Interviewer: How does a binder cover a largely nonpolar surface while accommodating the arginines and exposed backbone around it? That is the problem posed by this site on the vacuolar H+-transporting two-sector ATPase F subunit from Chromatiales.

The target is: MDRPAVTRPVVISDRLTAAGFRLAGLETAVATPEDVREQLRAALRGHRPILLTADLAEHLPPDELAGIIRRARPPLAVVPDVSGHGRSPDLAGRVHRALGVET

The starting minibinder, 91 residues long, is: SIKGLAAIFKLLGELFLIIYEQGLDNLPYAEVYLNVLKALYKAALKIKKKIEKEPDTDEAKKAKKEAKKFAKDMKKIVKKFEKIAEDVKNN

Predicted complex (target, then binder):
């Protein structure tokens, strides 16, 4: 019996980005470059999917981060923050490719 | 504000597509990625509801229309990924 009410993702981000995600009803953990490694470690122990903003991910050892992503236990994704770091400009095109619409 | 809500909605859409694409690259874990996709879809619907409550300025009308269209696409992508996850489980 492991159908999880706790599969909701946690967003690790700066304070401003976290406020936006909290408005959306997502759980957030505010982190800084100084403490993001410990915040990530704590989130991994909670076994919930992690959304980590790109600006904070830059402060982690790249090989460590890549290993966590590959393991996917729990899943971790590096995501853009509200300031636009790591954003993809072709959102509509990616949706269309995912759905197979408008080749 | 309507600008803030629209920015949050667009960010949720970007996160959603990142998770979808990553899930396709990690098919043995498809069910876990599906659960994240559903959570992001629910979050996007919550922001869409907030956008729908905004006064009907020209900017708000545009945001409402875009949020409606994108939420429908997100729902279709979730259903598509559900089939992928089921196929992975059954083979």
């Amino acid at each position: 019996m492991d159908r999880p009410a706790v599969t909701r993702p946690v967003v690790i981000s700066d304070r401003l980005t976290a406020a936006g995600f909290r408005l959306a009803g997502l759980e957030t953990a505010v982190a800084t470059p100084e403490d993001v490694r410990e915040q990530l470690r704590a989130a991994l122990r909670g076994h919930r999917p992690i959304l980590l903003t790109a600006d904070l991910a830059e402060h982690l050892p790249p090989d460590e981060l890549a290993g966590i992503i590959r393991r996917a236990r729990p899943p971790l994704a590096v995501v853009p923050d509200v300031s636009g770091h790591g954003r993809s400009p072709d959102l509509a095109g990616r949706v269309h490719r995912a759905l197979g619409v408008e080749t | 504000s309507i600008k803030g809500l629209a920015a949050i909605f667009k960010l949720l859409g970007e996160l959603f597509l990142i998770i979808y694409e990553q899930g396709l690259d990690n098919l043995p874990y498809a069910e876990v990625y599906l659960n994240v996709l559903k959570a992001l879809y629910k979050a996007a619907l919550k922001i869409k509801k907030k956008i729908e409550k905004e006064p009907d300025t020209d900017e708000a009308k545009k945001a409402k229309k875009e949020a409606k269209k994108f939420a429908k696409d997100m729902k279709k992508i979730v259903k598509k990924f559900e089939k992928i996850a089921e196929d992975v489980k059954n083979n």

Designer: Each step makes substitutions in the current lead, the best binder so far. All structures and shifts in binding discussed here are computed, and none has been checked by experiment.

Interviewer: Take A39S, A43R and I47V, in helix 2. Ala39 rests on target Pro9, Ala43 on target Ala24 and Leu26, and Ile47 on target Leu23 and Ala24.

Designer: Together they are predicted to destabilize the complex. No reliable binding arrangement emerges, so contacts cannot explain why.

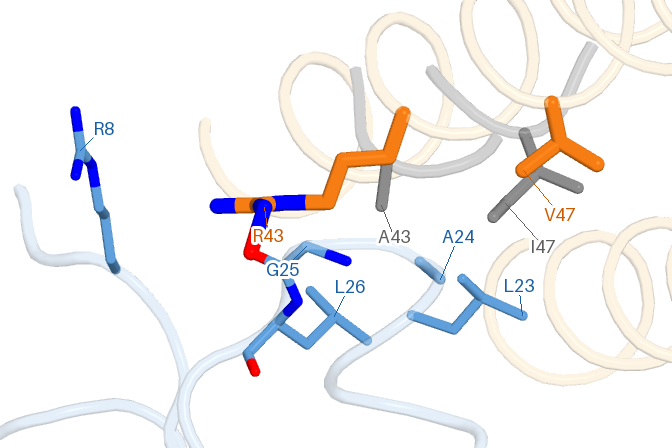
A43R and I47V near target Leu23, Ala24 and Leu26, with old side chains gray, new ones orange and target residues blue. Dashes in these pictures mark polar contacts in a single prediction; the text follows the consensus of the predictions, so the two can differ.

Interviewer: What about L11A with F70M? Leu11, in helix 1, touches target Phe21, Pro80, Asp81 and Val82; Phe70, in helix 3, meets target Leu91 and Val95.

Designer: Predicted stability is about unchanged, so the start stays. Alanine keeps only target Phe21, while methionine keeps both partners. A new hydrogen bond from binder Glu14 to the target's Ser88 backbone may compensate.

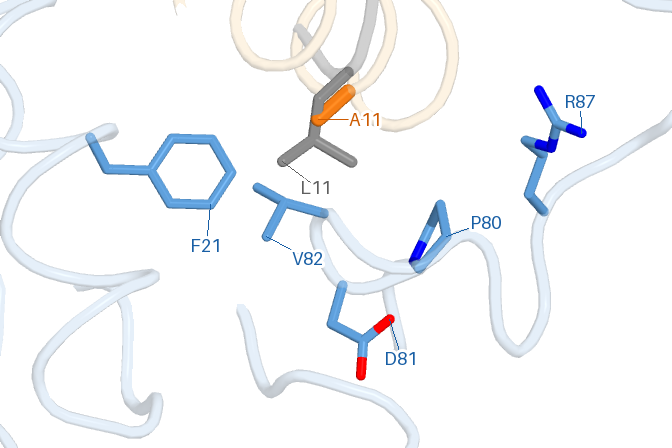
L11A beside target Phe21, Pro80, Asp81 and Val82.

Interviewer: And K10R, where helix 1's lysine grazes target Arg87 and Leu91?

Designer: It makes no appreciable predicted difference. Arginine only brushes target Leu91, probably too lightly to matter.

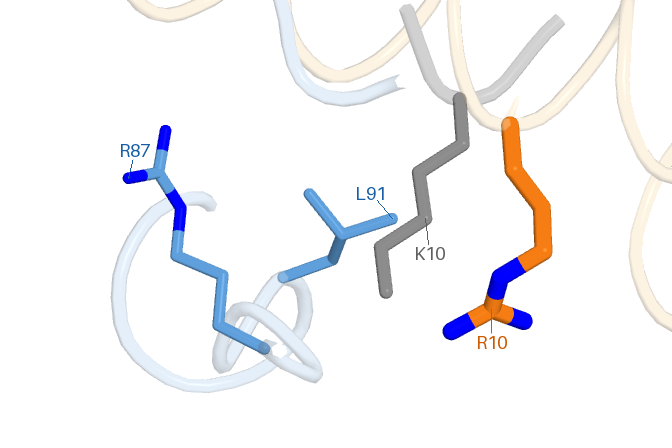
K10R near target Arg87 and Leu91.

Interviewer: L15S replaces a helix 1 leucine lying against target Phe21, Val79 and Pro80.

Designer: That is predicted to stabilize the complex greatly, and it becomes the current lead. Serine retains only target Val79, while binder Ile19 gains target Ala77. Perhaps leucine is too bulky here, and a smaller residue lets the helix settle against the target's strand.

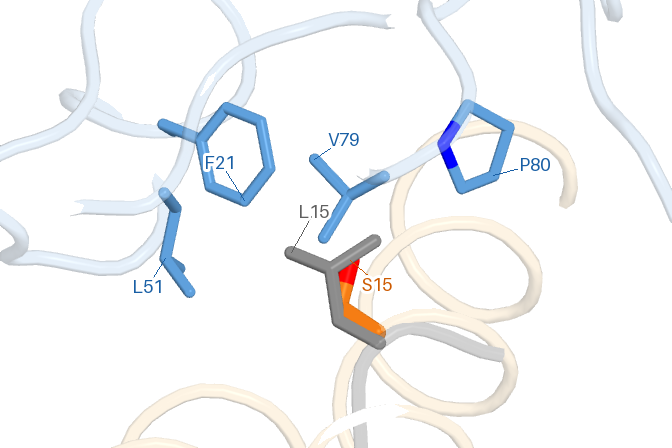
L15S among target Phe21, Leu51, Val79 and Pro80.

Interviewer: How about I8H with A39F? Ile8, in helix 1, covers target Gly20, and Ala39 now just skims target Pro9 and Leu26.

Designer: The pair is predicted to destabilize the complex. Histidine hydrogen-bonds to the target's Gly20 backbone and reaches its Val82; phenylalanine meets target Arg8 and Pro9. These added contacts don't explain the loss.

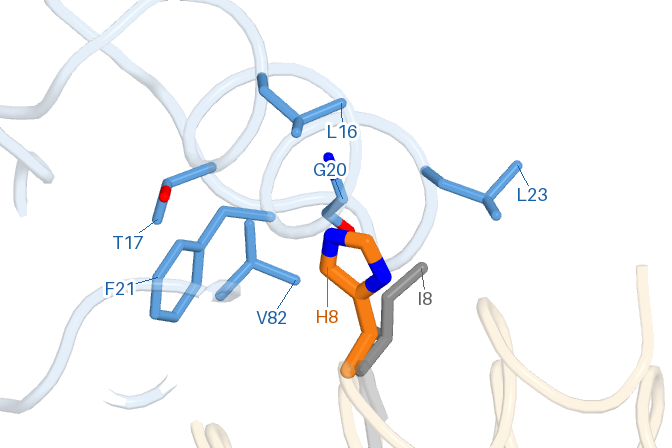
I8H near target Gly20 and Val82.

Interviewer: L12F alters a helix 1 leucine touching target Phe21 and Ala24.

Designer: The prediction is a destabilized complex. The ring adds target Leu26, but binder Asn35 loses target Thr7, and binder Ala43 loses target Ala24. Its bulk may nudge helix 2 away.

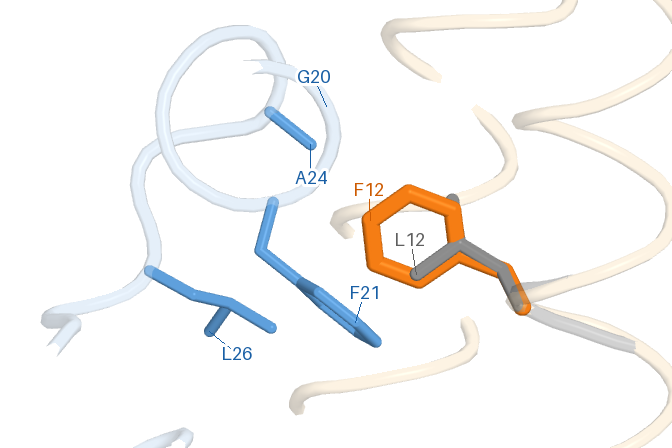
L12F beside target Phe21, Ala24 and Leu26.

Interviewer: What does I8L do, where isoleucine sits on target Gly20?

Designer: Modelled stability hardly moves, and the substitution isn't kept. Leucine covers the same glycine, apparently just as well.

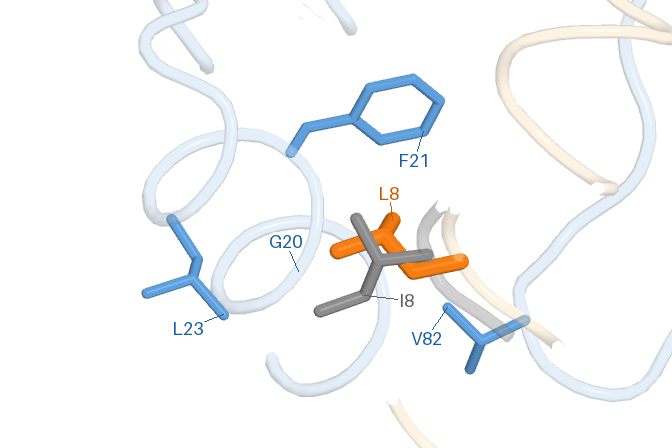
I8L near target Gly20 and Leu23.

Interviewer: Consider L11F with V36M. Leu11 contacts target Phe21 and the Pro80 to Val82 loop; Val36, in helix 2, contacts target Pro9 and Pro49.

Designer: This step is predicted to destabilize the complex severely. Phenylalanine loses target Pro80, and methionine loses target Pro9. Either larger side chain could be fitting poorly.

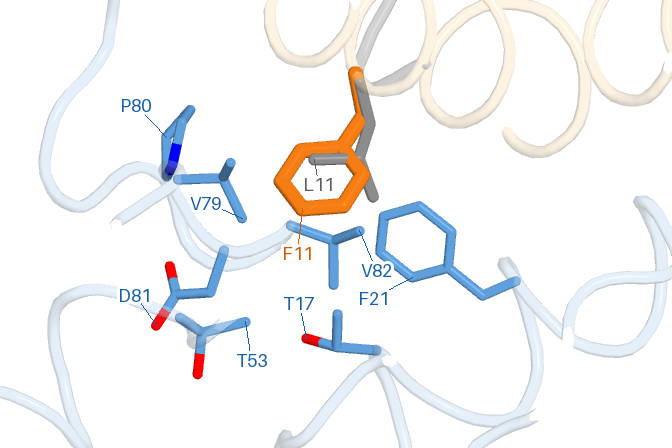
L11F among target Phe21, Pro80, Asp81 and Val82.

Interviewer: And L11F, at that same site, with I77V? Ile77, in helix 3, touches target Ala98 and Leu99.

Designer: Again, strong destabilization is predicted. The ring loses target Phe21 and Pro80, and valine loses target Ala98. Suspicion falls on the shared phenylalanine, though it never appears alone.

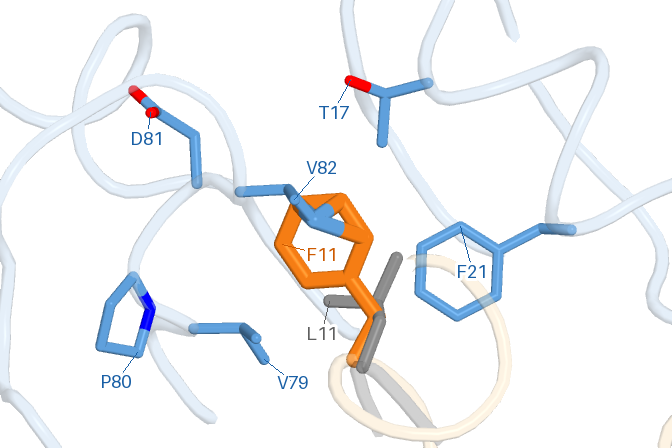
L11F near target Phe21, Asp81 and Val82.

Interviewer: A43L changes the alanine facing target Ala24 and Leu26.

Designer: By itself, it is predicted to destabilize the complex sharply. Leucine keeps only target Ala24, and binder Ile47 and Lys50 both lose target Leu23. The helices probably approach too closely to admit a larger side chain.

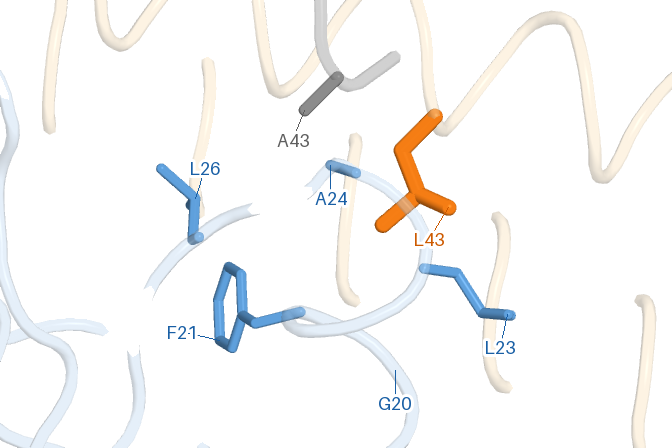
A43L beside target Leu23, Ala24 and Leu26.

Interviewer: What of L11R with K46L? Leu11 spans target Phe21 and the Pro80 loop, while helix 2's Lys46 rests on target Ala24.

Designer: They are predicted to destabilize the complex. Arginine hydrogen-bonds to the target's Val82 backbone but leaves its Phe21; the new leucine keeps target Ala24. A charge may be costly in this mostly nonpolar spot.

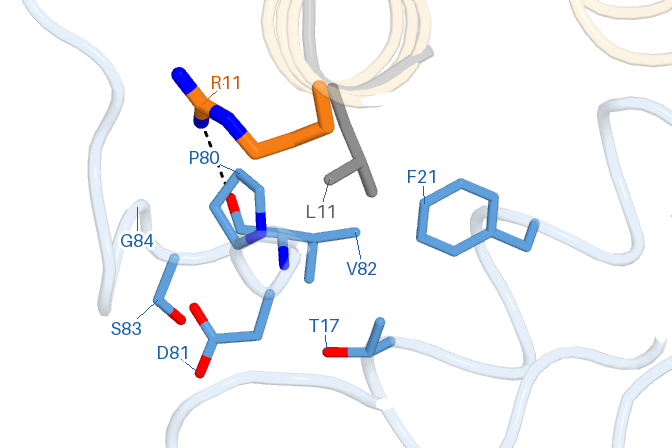
L11R near target Phe21 and Val82.

Interviewer: Early in helix 1, L5F replaces a leucine that scarcely reaches target Leu23.

Designer: The computed effect is neutral, so it isn't adopted. Phenylalanine does lie against that residue, but such a peripheral contact may add little.

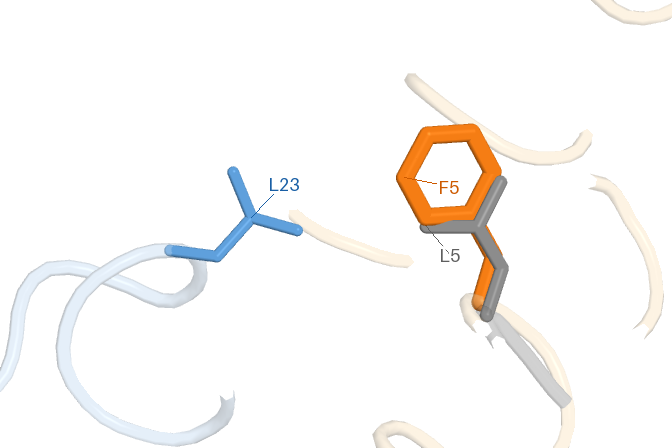
L5F beside target Leu23.

Interviewer: Now S15A, I18A and N35D. Ser15 and Ile18, in helix 1, both touch target Val79; Asn35, in helix 2, touches target Thr7.

Designer: The trio is predicted to destabilize the complex. Ala15 keeps target Val79, Ala18 loses it, and Asp35 shifts to target Val6. Lost nonpolar packing at binder position 18 is one plausible cause.

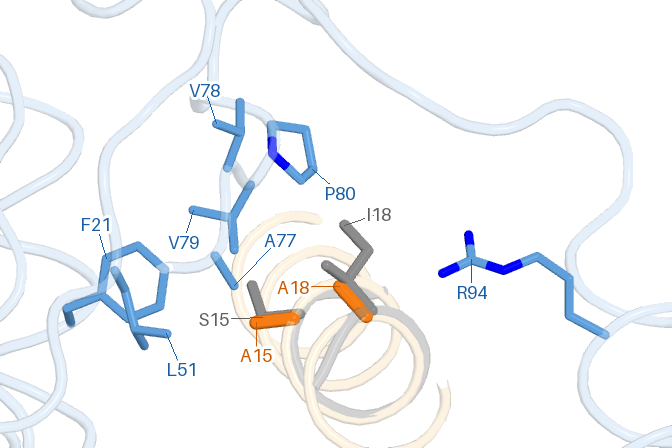
I18A and S15A near target Val78, Val79 and Arg94.

Interviewer: What about E14D, S15T and I18E? Helix 1's Glu14 contacts target Pro80 and Leu91 and pairs with target Arg87; the other two meet target Val79.

Designer: A large destabilization is predicted. Asp14 keeps only target Pro80, Thr15 stays on target Val79, and Glu18 trades that valine for a salt bridge with target Arg94. Binder Ile19 and Gln22 also lose their hold on the target strand, suggesting that the new charge pair cannot replace a close fit.

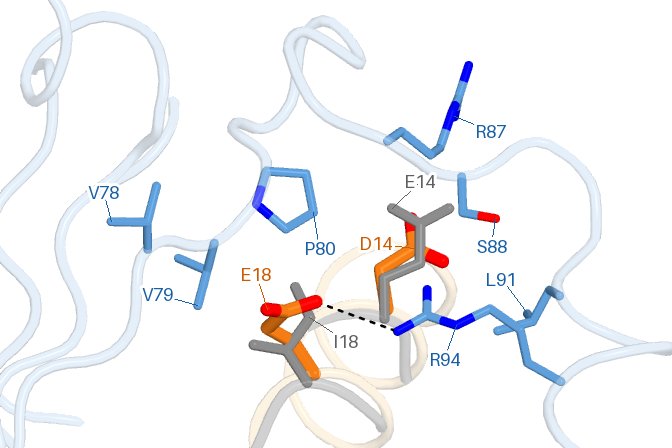
E14D and I18E among target Val79, Pro80, Arg87 and Arg94.

Interviewer: E21D shortens a helix 1 glutamate that forms a salt bridge with target Arg94.

Designer: Predicted stability holds level, and the current lead stays. Aspartate makes the same bridge, so either length seems adequate.

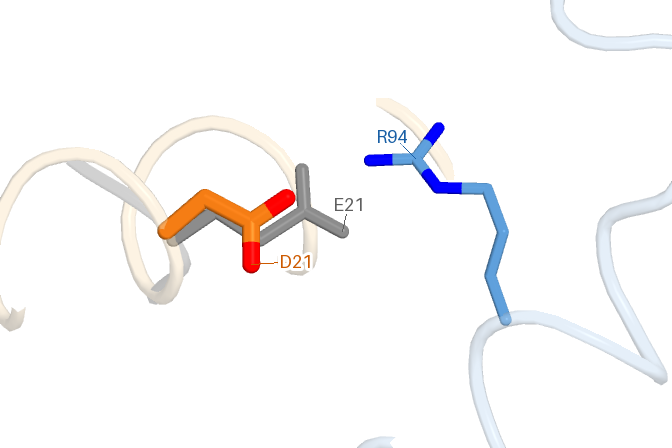
E21D beside target Arg94.

Interviewer: Take I8L, I18Q and N26V. Ile8 covers target Gly20, Ile18 meets target Val79, and loop residue Asn26 grazes target Arg70 and Ala72.

Designer: They are predicted to destabilize the complex greatly. Leu8 keeps its contact and Val26 settles on target Ala72, but Gln18 only skims the strand, and binder Ala43 and Ile47 lose contacts. Since I8L alone is neutral, I suspect the polar glutamine, without excluding the valine.

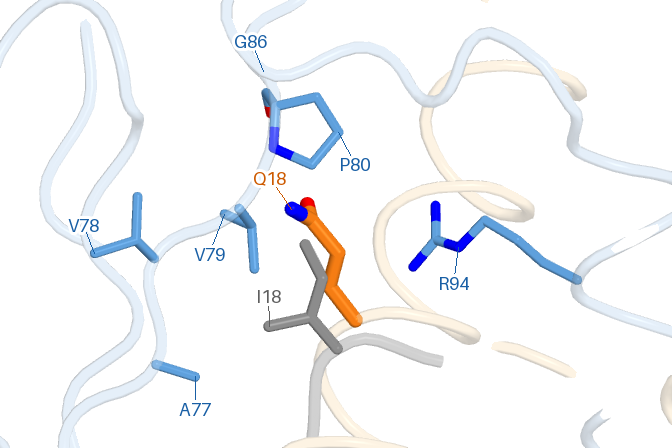
I18Q near target Val78, Val79 and Pro80.

Interviewer: N26H and Y29E share a loop. Asn26 lightly brushes target Arg70 and Ala72; Tyr29 lies against target Ala72 and Arg73, hydrogen-bonding to the latter.

Designer: This pair is predicted to stabilize the complex, and both join the current lead. Histidine contacts target Arg70 and Ala72 and hydrogen-bonds to the backbone of target Ile69 and Arg70. Glutamate keeps target Ala72 and forms a salt bridge with target Arg73. Either polar match could supply the gain.

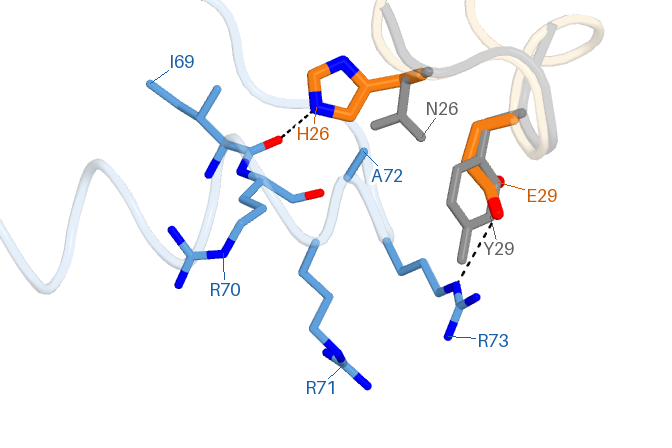
Y29E and N26H beside target Ile69, Arg70, Ala72 and Arg73.

Interviewer: And I8Y, H26E and I77V? Ile8 sits on target Gly20, His26 makes those backbone bonds, and Ile77 touches target Ala98 and Leu99.

Designer: Here the complex is predicted to be destabilized. Tyrosine adds target Val82 and a hydrogen bond to the target's Leu16 backbone, but glutamate loses histidine's bonds and valine loses target Ala98. Those losses may outweigh the additions.

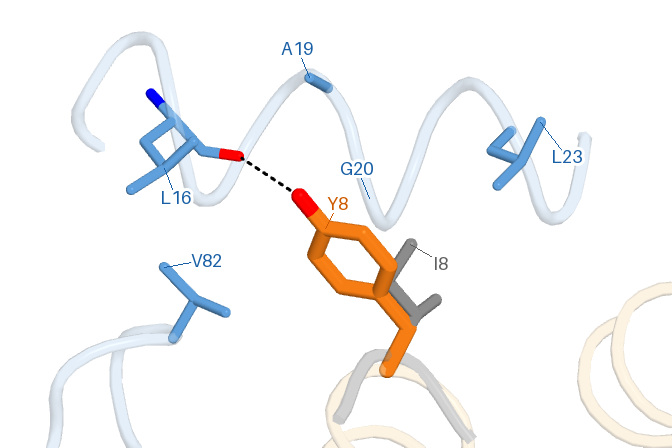
I8Y near target Leu16, Gly20 and Val82.

Interviewer: What about I8L, G13V and Y20F, all in helix 1? Ile8 touches target Gly20, Gly13 has no consistent partner, and Tyr20 meets target Ala98.

Designer: They are predicted to stabilize the complex and are carried forward. Leu8 adds target Leu23, Val13 reaches target Leu91, and Phe20 adds target Val101. Binder Glu14 gains a hydrogen bond to the target's Ser88 backbone, while binder Lys80 loses one to target Ala98. Broader nonpolar coverage probably helps, though no single substitution can take the credit.

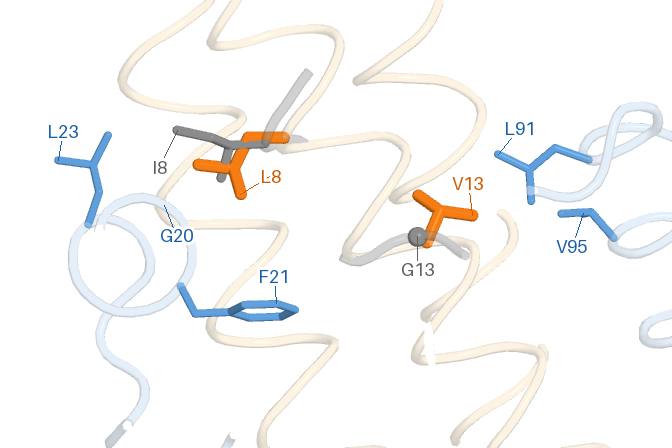
I8L and G13V near target Gly20, Leu23 and Leu91.

Interviewer: Which design comes out best overall?

Designer: The one carrying I8L, G13V, L15S, Y20F, N26H and Y29E, whose complex is predicted to be far more stable than the starting one.

Its sequence is: SIKGLAALFKLLVESFLIIFEQGLDHLPEAEVYLNVLKALYKAALKIKKKIEKEPDTDEAKKAKKEAKKFAKDMKKIVKKFEKIAEDVKNN

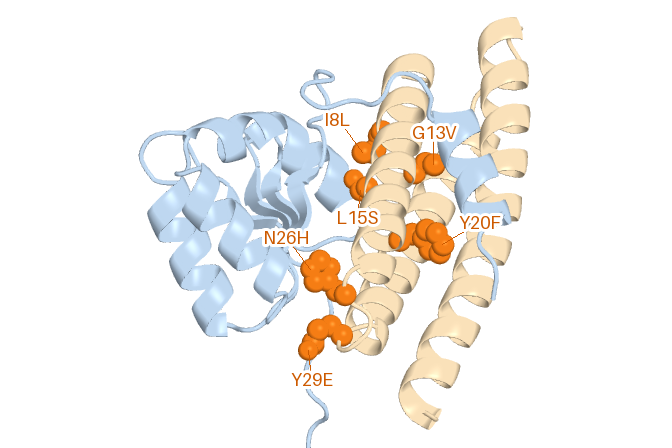
The whole final complex, with the target pale blue, the binder pale orange and side chains that differ from the start as orange spheres.

Interviewer: So what does this target want from a binder?

Designer: The predictions favor carefully sized nonpolar side chains along helix 1: Leu11 and Leu12 against target Phe21, and Ile18 against target Val79, with serine much preferred to leucine at position 15. Helix 2 offers small Ala43 to target Ala24, and helix 3 covers target Leu91, Val95, Ala98 and Leu99 with Phe70 and Ile77. Binder Leu8, Val13 and Phe20 together extend the nonpolar coverage.

Around that core, they favor acidic residues at binder positions 14, 21 and 29 near the target's arginines, and His26 bonding to target backbone. They disfavor extra bulk at binder positions 12 and 43. Less certainly, because those substitutions come in combinations, they argue against phenylalanine or arginine at position 11 and a small or polar residue at position 18.